# Changing a nanobody against ribosomal protein uL22

The target was bacterial large ribosomal subunit protein uL22.

Target sequence: MPTEAKAIARNVKVTPRKVRLVIDLVRGLEVKQALSILGNVNRSASKPVIKVIKSAVANAVNNFGMDEDTLYIDEIYANDGLKMKRYMPRAKGSASGLVKRSSNITVVVKMK

Starting nanobody, numbered sequentially: EVQLVESGGGLVQAGGSLRLSCVASGIIVEDRQMAWYRQPPGNERDWVATIFGDILGYADSVKGRFTVSRDNAKNTLYLQMNSLEPEDTATYYCWDKDSNIWGQGTLVTVSS

Predicted starting complex, target first:
Amino acid sequence: MPTEAKAIARNVKVTPRKVRLVIDLVRGLEVKQALSILGNVNRSASKPVIKVIKSAVANAVNNFGMDEDTLYIDEIYANDGLKMKRYMPRAKGSASGLVKRSSNITVVVKMK
Amino acid sequence: EVQLVESGGGLVQAGGSLRLSCVASGIIVEDRQMAWYRQPPGNERDWVATIFGDILGYADSVKGRFTVSRDNAKNTLYLQMNSLEPEDTATYYCWDKDSNIWGQGTLVTVSS
């Protein structure tokens, strides 16, 4: 009988450092508590983290029949996603050094 | 080292109000993510409310009736409970996330 469910969001357009600040607030918490906290967090990473948590919950409920009220965040972490280098076309010599960083966010939820 | 001491519980009529206190030592409540939980008689411990800086979160069953706050000078966390219902009868616990320390609890009984 499955006791956990997982979701991954790939290449989220927020840096891993910014994502980690947000996920540290909610690591280990019950899902309902985590979502409530994130709804009151004014940071760019809060929305994608909410989305990934909701995806993991949906997997738990829809695929494994778990009770949403019993779920907690067992693991949550961010790694580097794709990096995009680009030049500003016809820029005045300032094309170098543009790197767009992204994050891959993983959430694992378990029943209590 | 870390100690949390709840007080303010008691017997109250439905529709009444109580304010619970959680006096902390070994931590500074202003810096911590802290929460109130409750355990109704014969049931599991349920999340009630969270405070972390200016971030507040509430379980759906208590939204609009309960308010969590703190007094940094007294290093004390509060739970203001208004419009109490018999279903709010429980032992209420204060919790510090980083230390995973719980208080001993304070009993609230709401009579109809």

All structures and binding effects here came from computation, not measurement.

## Trial 1: F52L, G57T and W95Y

With F52L, G57T and W95Y, binding was expected to fall far below that of the starting design. The binder's F52 and W95 had rested against target L25 and L29, respectively, while G57 grazed target S36. The variant could not be placed reliably, leaving the cause unclear.

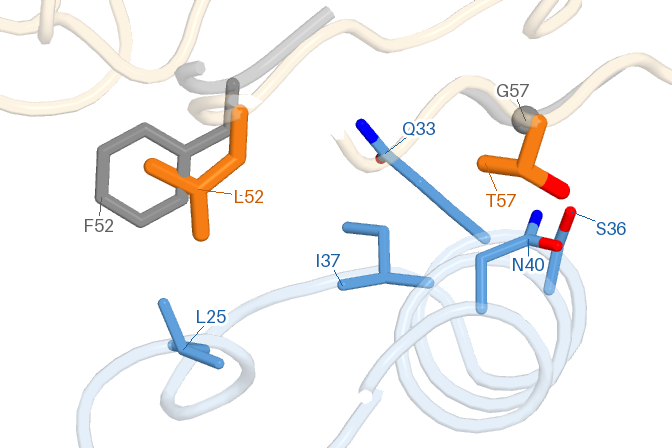
G57T and F52L overlaid on the earlier pose near target L25 and S36, with old side chains gray, new ones orange and target residues blue. Each close-up shows one of several predicted models, with close polar atoms joined by dashes; the description keeps to bonds found in a majority of the models.

## Trial 2: T50V, L56P and G57T

T50V, L56P and G57T seemed to diminish predicted affinity sharply. The binder's T50 had hydrogen-bonded to target Q33, and the L56 backbone to target N40. Proline restricts the backbone and lacks an amide hydrogen, but with no dependable pose, it was only one suspect.

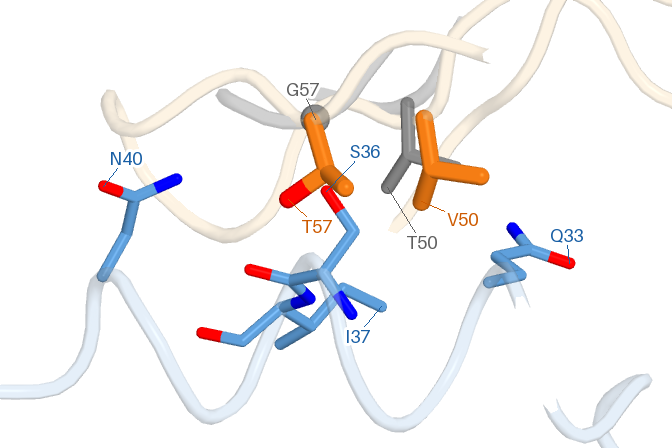
G57T and T50V overlaid on the earlier pose near target Q33, S36, I37 and N40.

## Trial 3: M34L

M34L appeared to leave predicted affinity higher, and it entered the working design. Neither side chain at this CDR1 position made steady target contact, but the binder's framework W47 gained contact with target N40. Position 34 usually faces the nanobody's core, so the benefit was probably indirect.

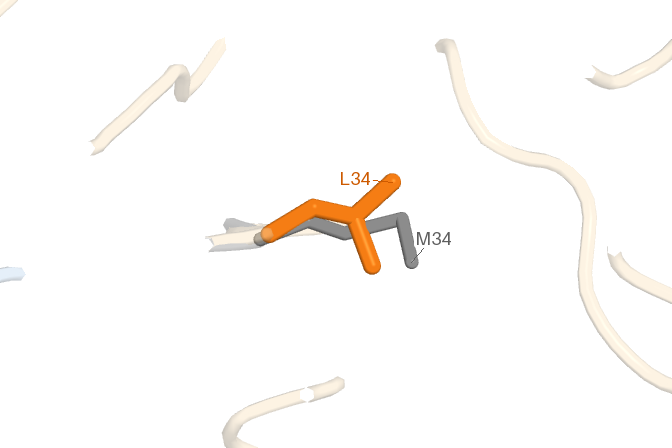
M34L, with the old binder overlaid on the new pose and no target residue close enough to draw.

## Trial 4: D54S and G57A

Versus the working design, the D54S and G57A variant was predicted to bind about equally well, and it was not kept. In CDR2, serine replaced aspartate's salt bridge to target R43 with a side-chain hydrogen bond, perhaps an adequate substitute. Alanine, like glycine, only skimmed target N40 and V41.

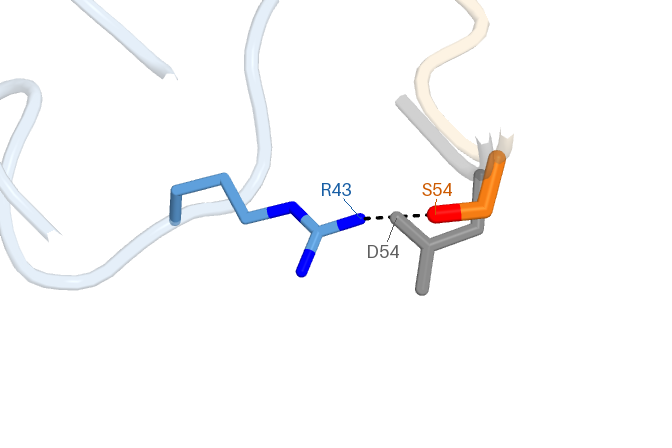
D54S beside target R43.

## Trial 5: F52W and K97Q

Modeled together, F52W and K97Q appeared to impair binding severely. In CDR3, K97 had hydrogen-bonded to the backbone of target D24 and R27, while the binder's F52 lay against target L25. No trustworthy pose emerged; either tryptophan's bulk or the missing lysine could have been responsible.

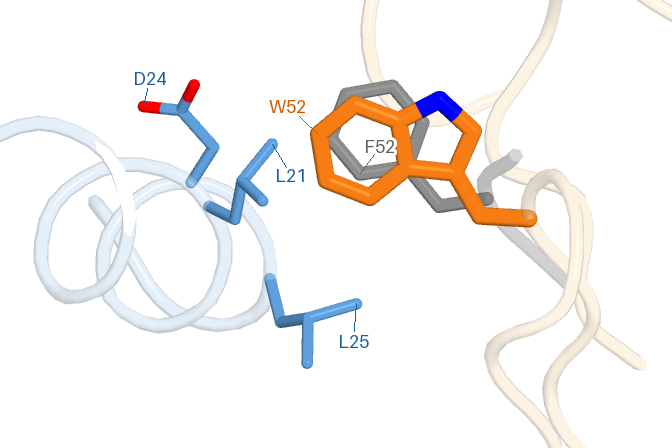
F52W near target L21, D24 and L25.

## Trial 6: Q33W

Applied to the working design, Q33W was roughly neutral for predicted binding and was set aside. This CDR1 position lost its hydrogen bond to the target's D24 backbone, kept contact with L25 and reached I37. New backbone hydrogen bonds from CDR2 to target N40 and N42 may have helped balance the loss.

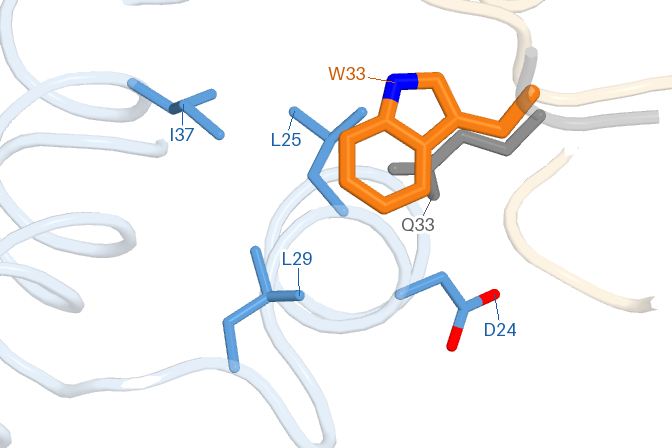
Q33W among target D24, L25, L29 and I37.

## Trial 7: K97Y

Once K97Y was introduced, binding was expected to drop steeply. Lysine's flexible chain had lain along target L25 and R27, and its charged tip suited the backbone carbonyls of D24 and R27. A rigid ring probably could not do the same, though the variant's placement was too uncertain to confirm that.

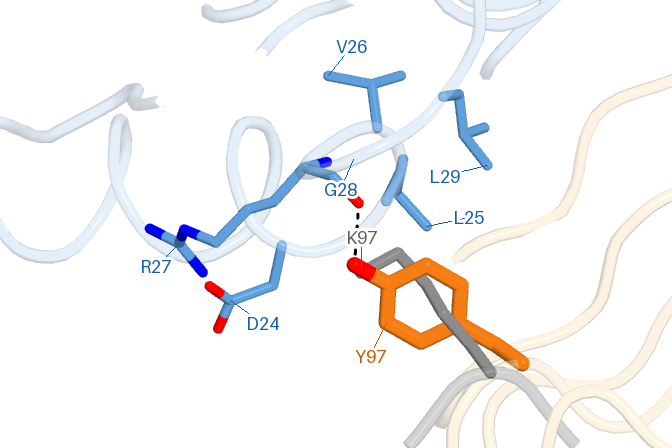
K97Y beside the target stretch from D24 to L29.

## Trial 8: G57Y

G57Y seemed to cut predicted affinity drastically. This CDR2 glycine had sat just within reach of target N40 and V41. The variant had no convincing pose, possibly because a large ring could not fit there.

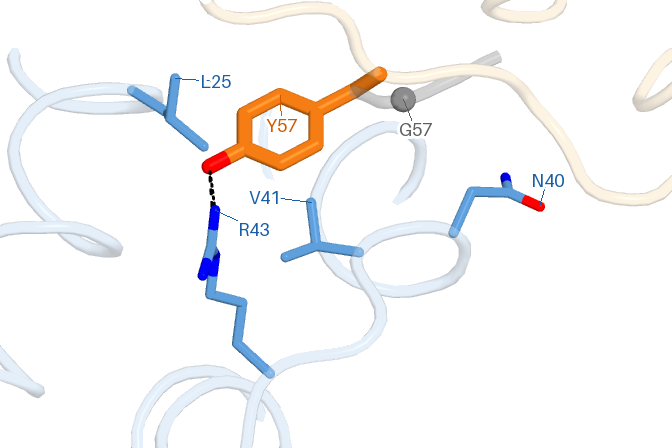
G57Y near target L25, N40, V41 and R43.

## Trial 9: F52M and I55F

It appeared that F52M and I55F left computed affinity lower. Methionine preserved contact with target L25. The binder's I55 had nestled among target L21, L25, V41 and R43, whereas phenylalanine met S36, I37 and N40 in a shifted pose. The ring may have fitted the original patch poorly.

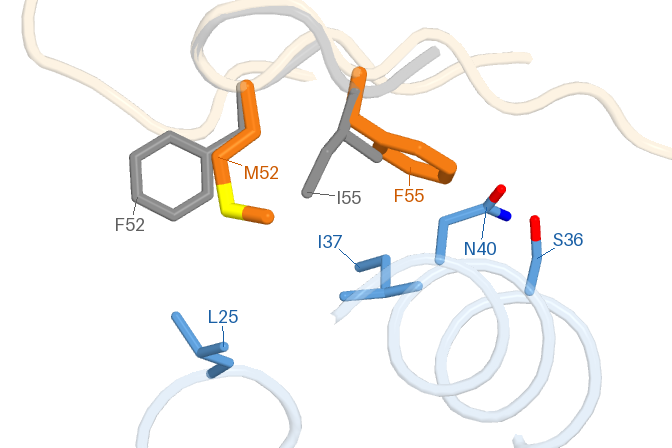
I55F and F52M near target L25, S36, I37 and N40, with the old binder overlaid on the new pose.

## Trial 10: Q33L and F52Y

Compared with the working design, the Q33L and F52Y variant was predicted to bind better, and both changes were kept. Leucine gave up a hydrogen bond to the target's D24 backbone but offered a nonpolar partner for L25. Tyrosine retained the ring contact with target L25 and added a hydrogen bond to D24. The CDR2 backbone also gained hydrogen bonds to target N42. Neither change could be credited alone.

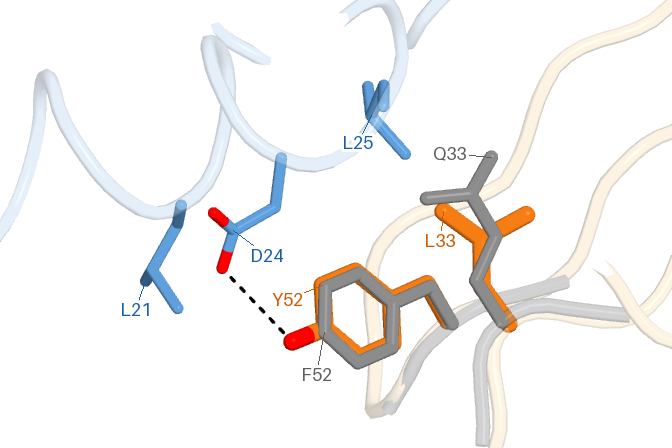
F52Y and Q33L beside target L21, D24 and L25.

## Trial 11: L33Q, Y52F and L56K

The model here combined L33Q, Y52F and L56K, which appeared to weaken binding greatly. The reversions undid the previous trial, removing tyrosine's hydrogen bond to target D24. The binder's L56 had bonded through its backbone to target N42, whereas lysine merely brushed N40. Lysine's share of the loss could not be separated out.

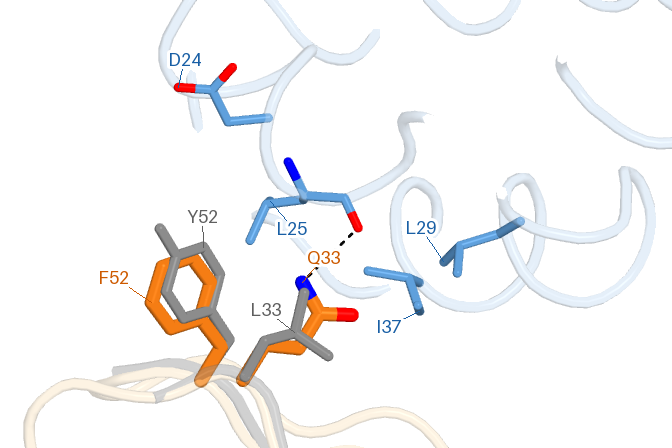
Y52F and L33Q near target D24 and L25, with the old binder overlaid on the new pose.

## Trial 12: L33F and D54Q

In the working design, L33F and D54Q strongly disfavored predicted binding. Phenylalanine touched target D24 as well as L25, but glutamine lost aspartate's salt bridge to target R43 and its backbone bond to N42. Since serine had been tolerated at 54, losing polar contact altogether may have mattered more than losing the charge.

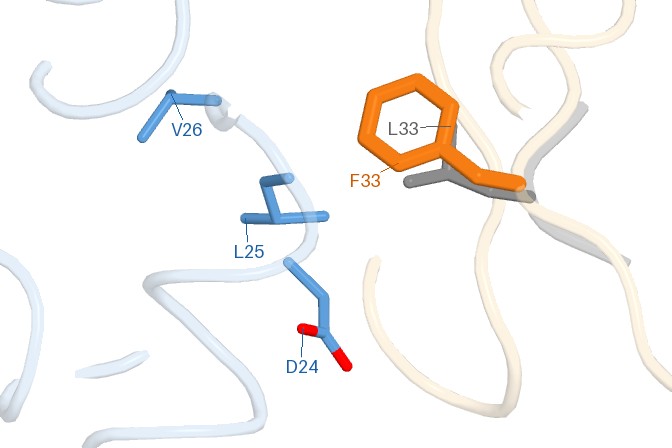
L33F beside target D24, L25 and V26.

## Trial 13: E30R, T50V and G57A

With E30R, T50V and G57A, binding was expected to increase, and all three joined the working design. Threonine had only grazed target L25, while valine settled against I37, a good nonpolar match. Alanine made firmer contact with target N40 than glycine had, and position 30 had no steady contact before or after.

The binder's W47 gained a hydrogen bond to target S36, although the backbone bonds to target N42 disappeared. Closer packing may explain the gain, but no change was isolated.

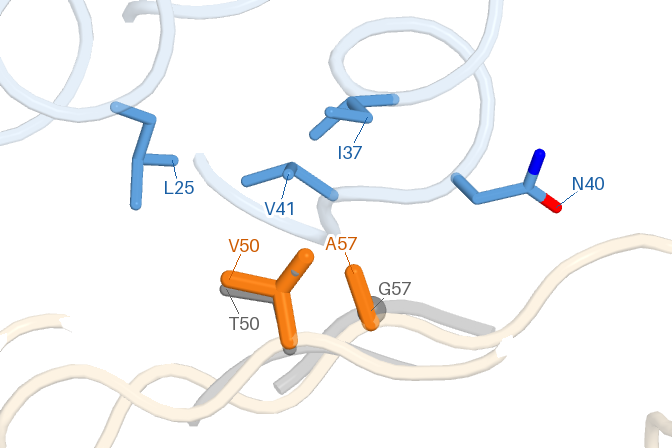
G57A and T50V near target L25, I37, N40 and V41.

## Trial 14: V50F, Y52L and K97R

V50F, Y52L and K97R seemed to reduce modeled affinity heavily. They enlarged the side chain facing target I37, removed the ring against L25 and altered the group bonding to the D24 and R27 backbone. No reliable pose was available to distinguish these effects.

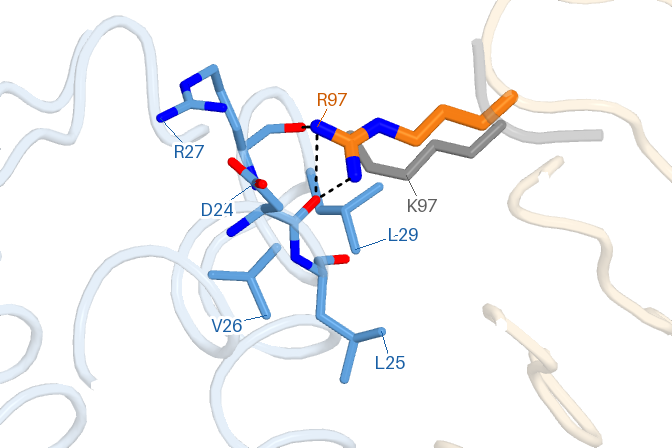
K97R near target D24, R27 and L29.

## Trial 15: L33Q, V50T and D54S

L33Q, V50T and D54S apparently left predicted affinity lower. Glutamine hydrogen-bonded to the target's L25 backbone, and serine to R43 in place of the salt bridge. Threonine lost valine's contact with target I37, and the binder's W47 lost its bond to target S36. The new polar contacts seemingly did not compensate.

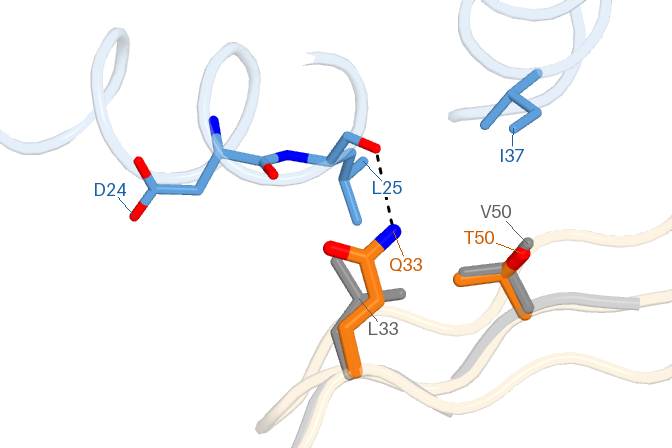
L33Q and V50T beside target D24, L25 and I37.

## Trial 16: I55E

Against the working design, I55E was predicted to bind far worse. Isoleucine had fitted against target L25, V41 and R43. Glutamate yielded no credible pose, suggesting that this largely nonpolar patch resisted a charge despite the nearby arginine.

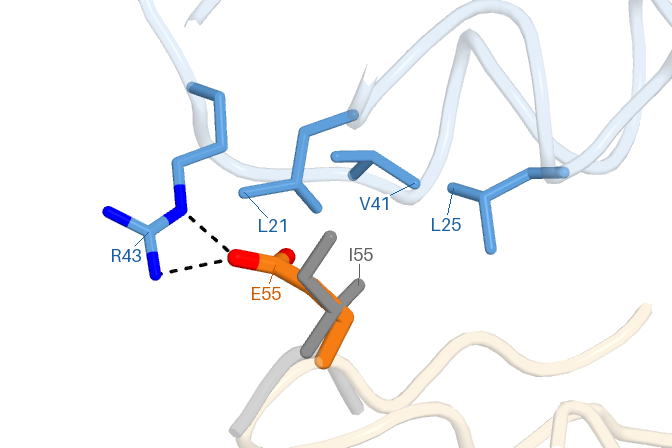
I55E among target L21, L25, V41 and R43.

## Trial 17: L33D, I55L and Y58N

When modeled, L33D, I55L and Y58N appeared to impair binding badly. Leucine at 55 kept isoleucine's partners, and position 58 still only brushed target N40. Aspartate at 33 lost contact with target L25, and the binder's K97 lost contact with target L29. A charge facing L25 was the likeliest cause, though it was not tested alone.

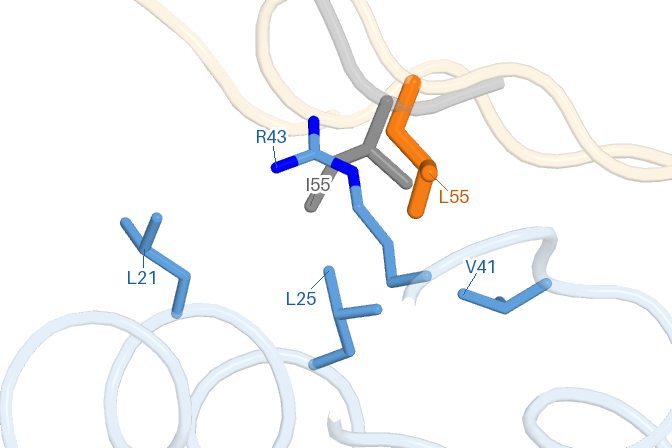
I55L among target L21, L25, V41 and R43.

## Trial 18: D54N and I55F

Applied together, D54N and I55F strongly disfavored computed binding. Asparagine removed the charge that had paired with target R43, and phenylalanine added bulk where isoleucine had met target L25 and V41. The pose was unresolved, so neither change could be singled out.

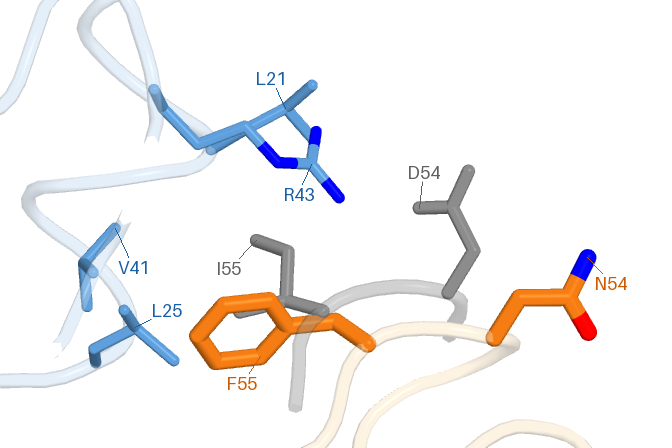
I55F and D54N near target L21, L25, V41 and R43.

## The design with E30R, Q33L, M34L, T50V, F52Y and G57A

The best design came from trial 13. It was predicted to bind far better than the starting nanobody, with moderate confidence in its interface.

Final sequence: EVQLVESGGGLVQAGGSLRLSCVASGIIVRDRLLAWYRQPPGNERDWVAVIYGDILAYADSVKGRFTVSRDNAKNTLYLQMNSLEPEDTATYYCWDKDSNIWGQGTLVTVSS

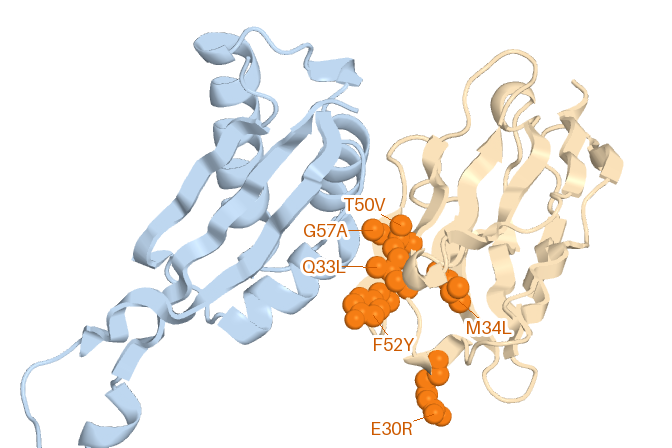
The whole final complex, with the target pale blue, the binder pale orange and changed side chains as orange spheres.

## What this target wants from a binder

The predictions favored nonpolar side chains of moderate size over target L25, I37 and V41, supplied by the binder's L33, V50 and I55. They also favored tyrosine at 52 against target L25, although its hydrogen bond to D24 did not persist in the final design. Leucine at 34 helped without steady target contact.

Around that patch, the preferred binder had K97 bonding to the target's D24 and R27 backbone, and aspartate, or possibly serine, at 54 engaging target R43. Position 57 stayed small beside target N40. Framework residues Y37, W47 and K63 hydrogen-bonded to target Q33, S36 and N40, respectively.

The clearest things to avoid were a negative charge at 55 and a large ring at 57 or 97. Combined changes cast more tentative doubt on aspartate at 33, leucine or tryptophan at 52, amides at 54, phenylalanine at 55, proline or lysine at 56 and threonine at 57.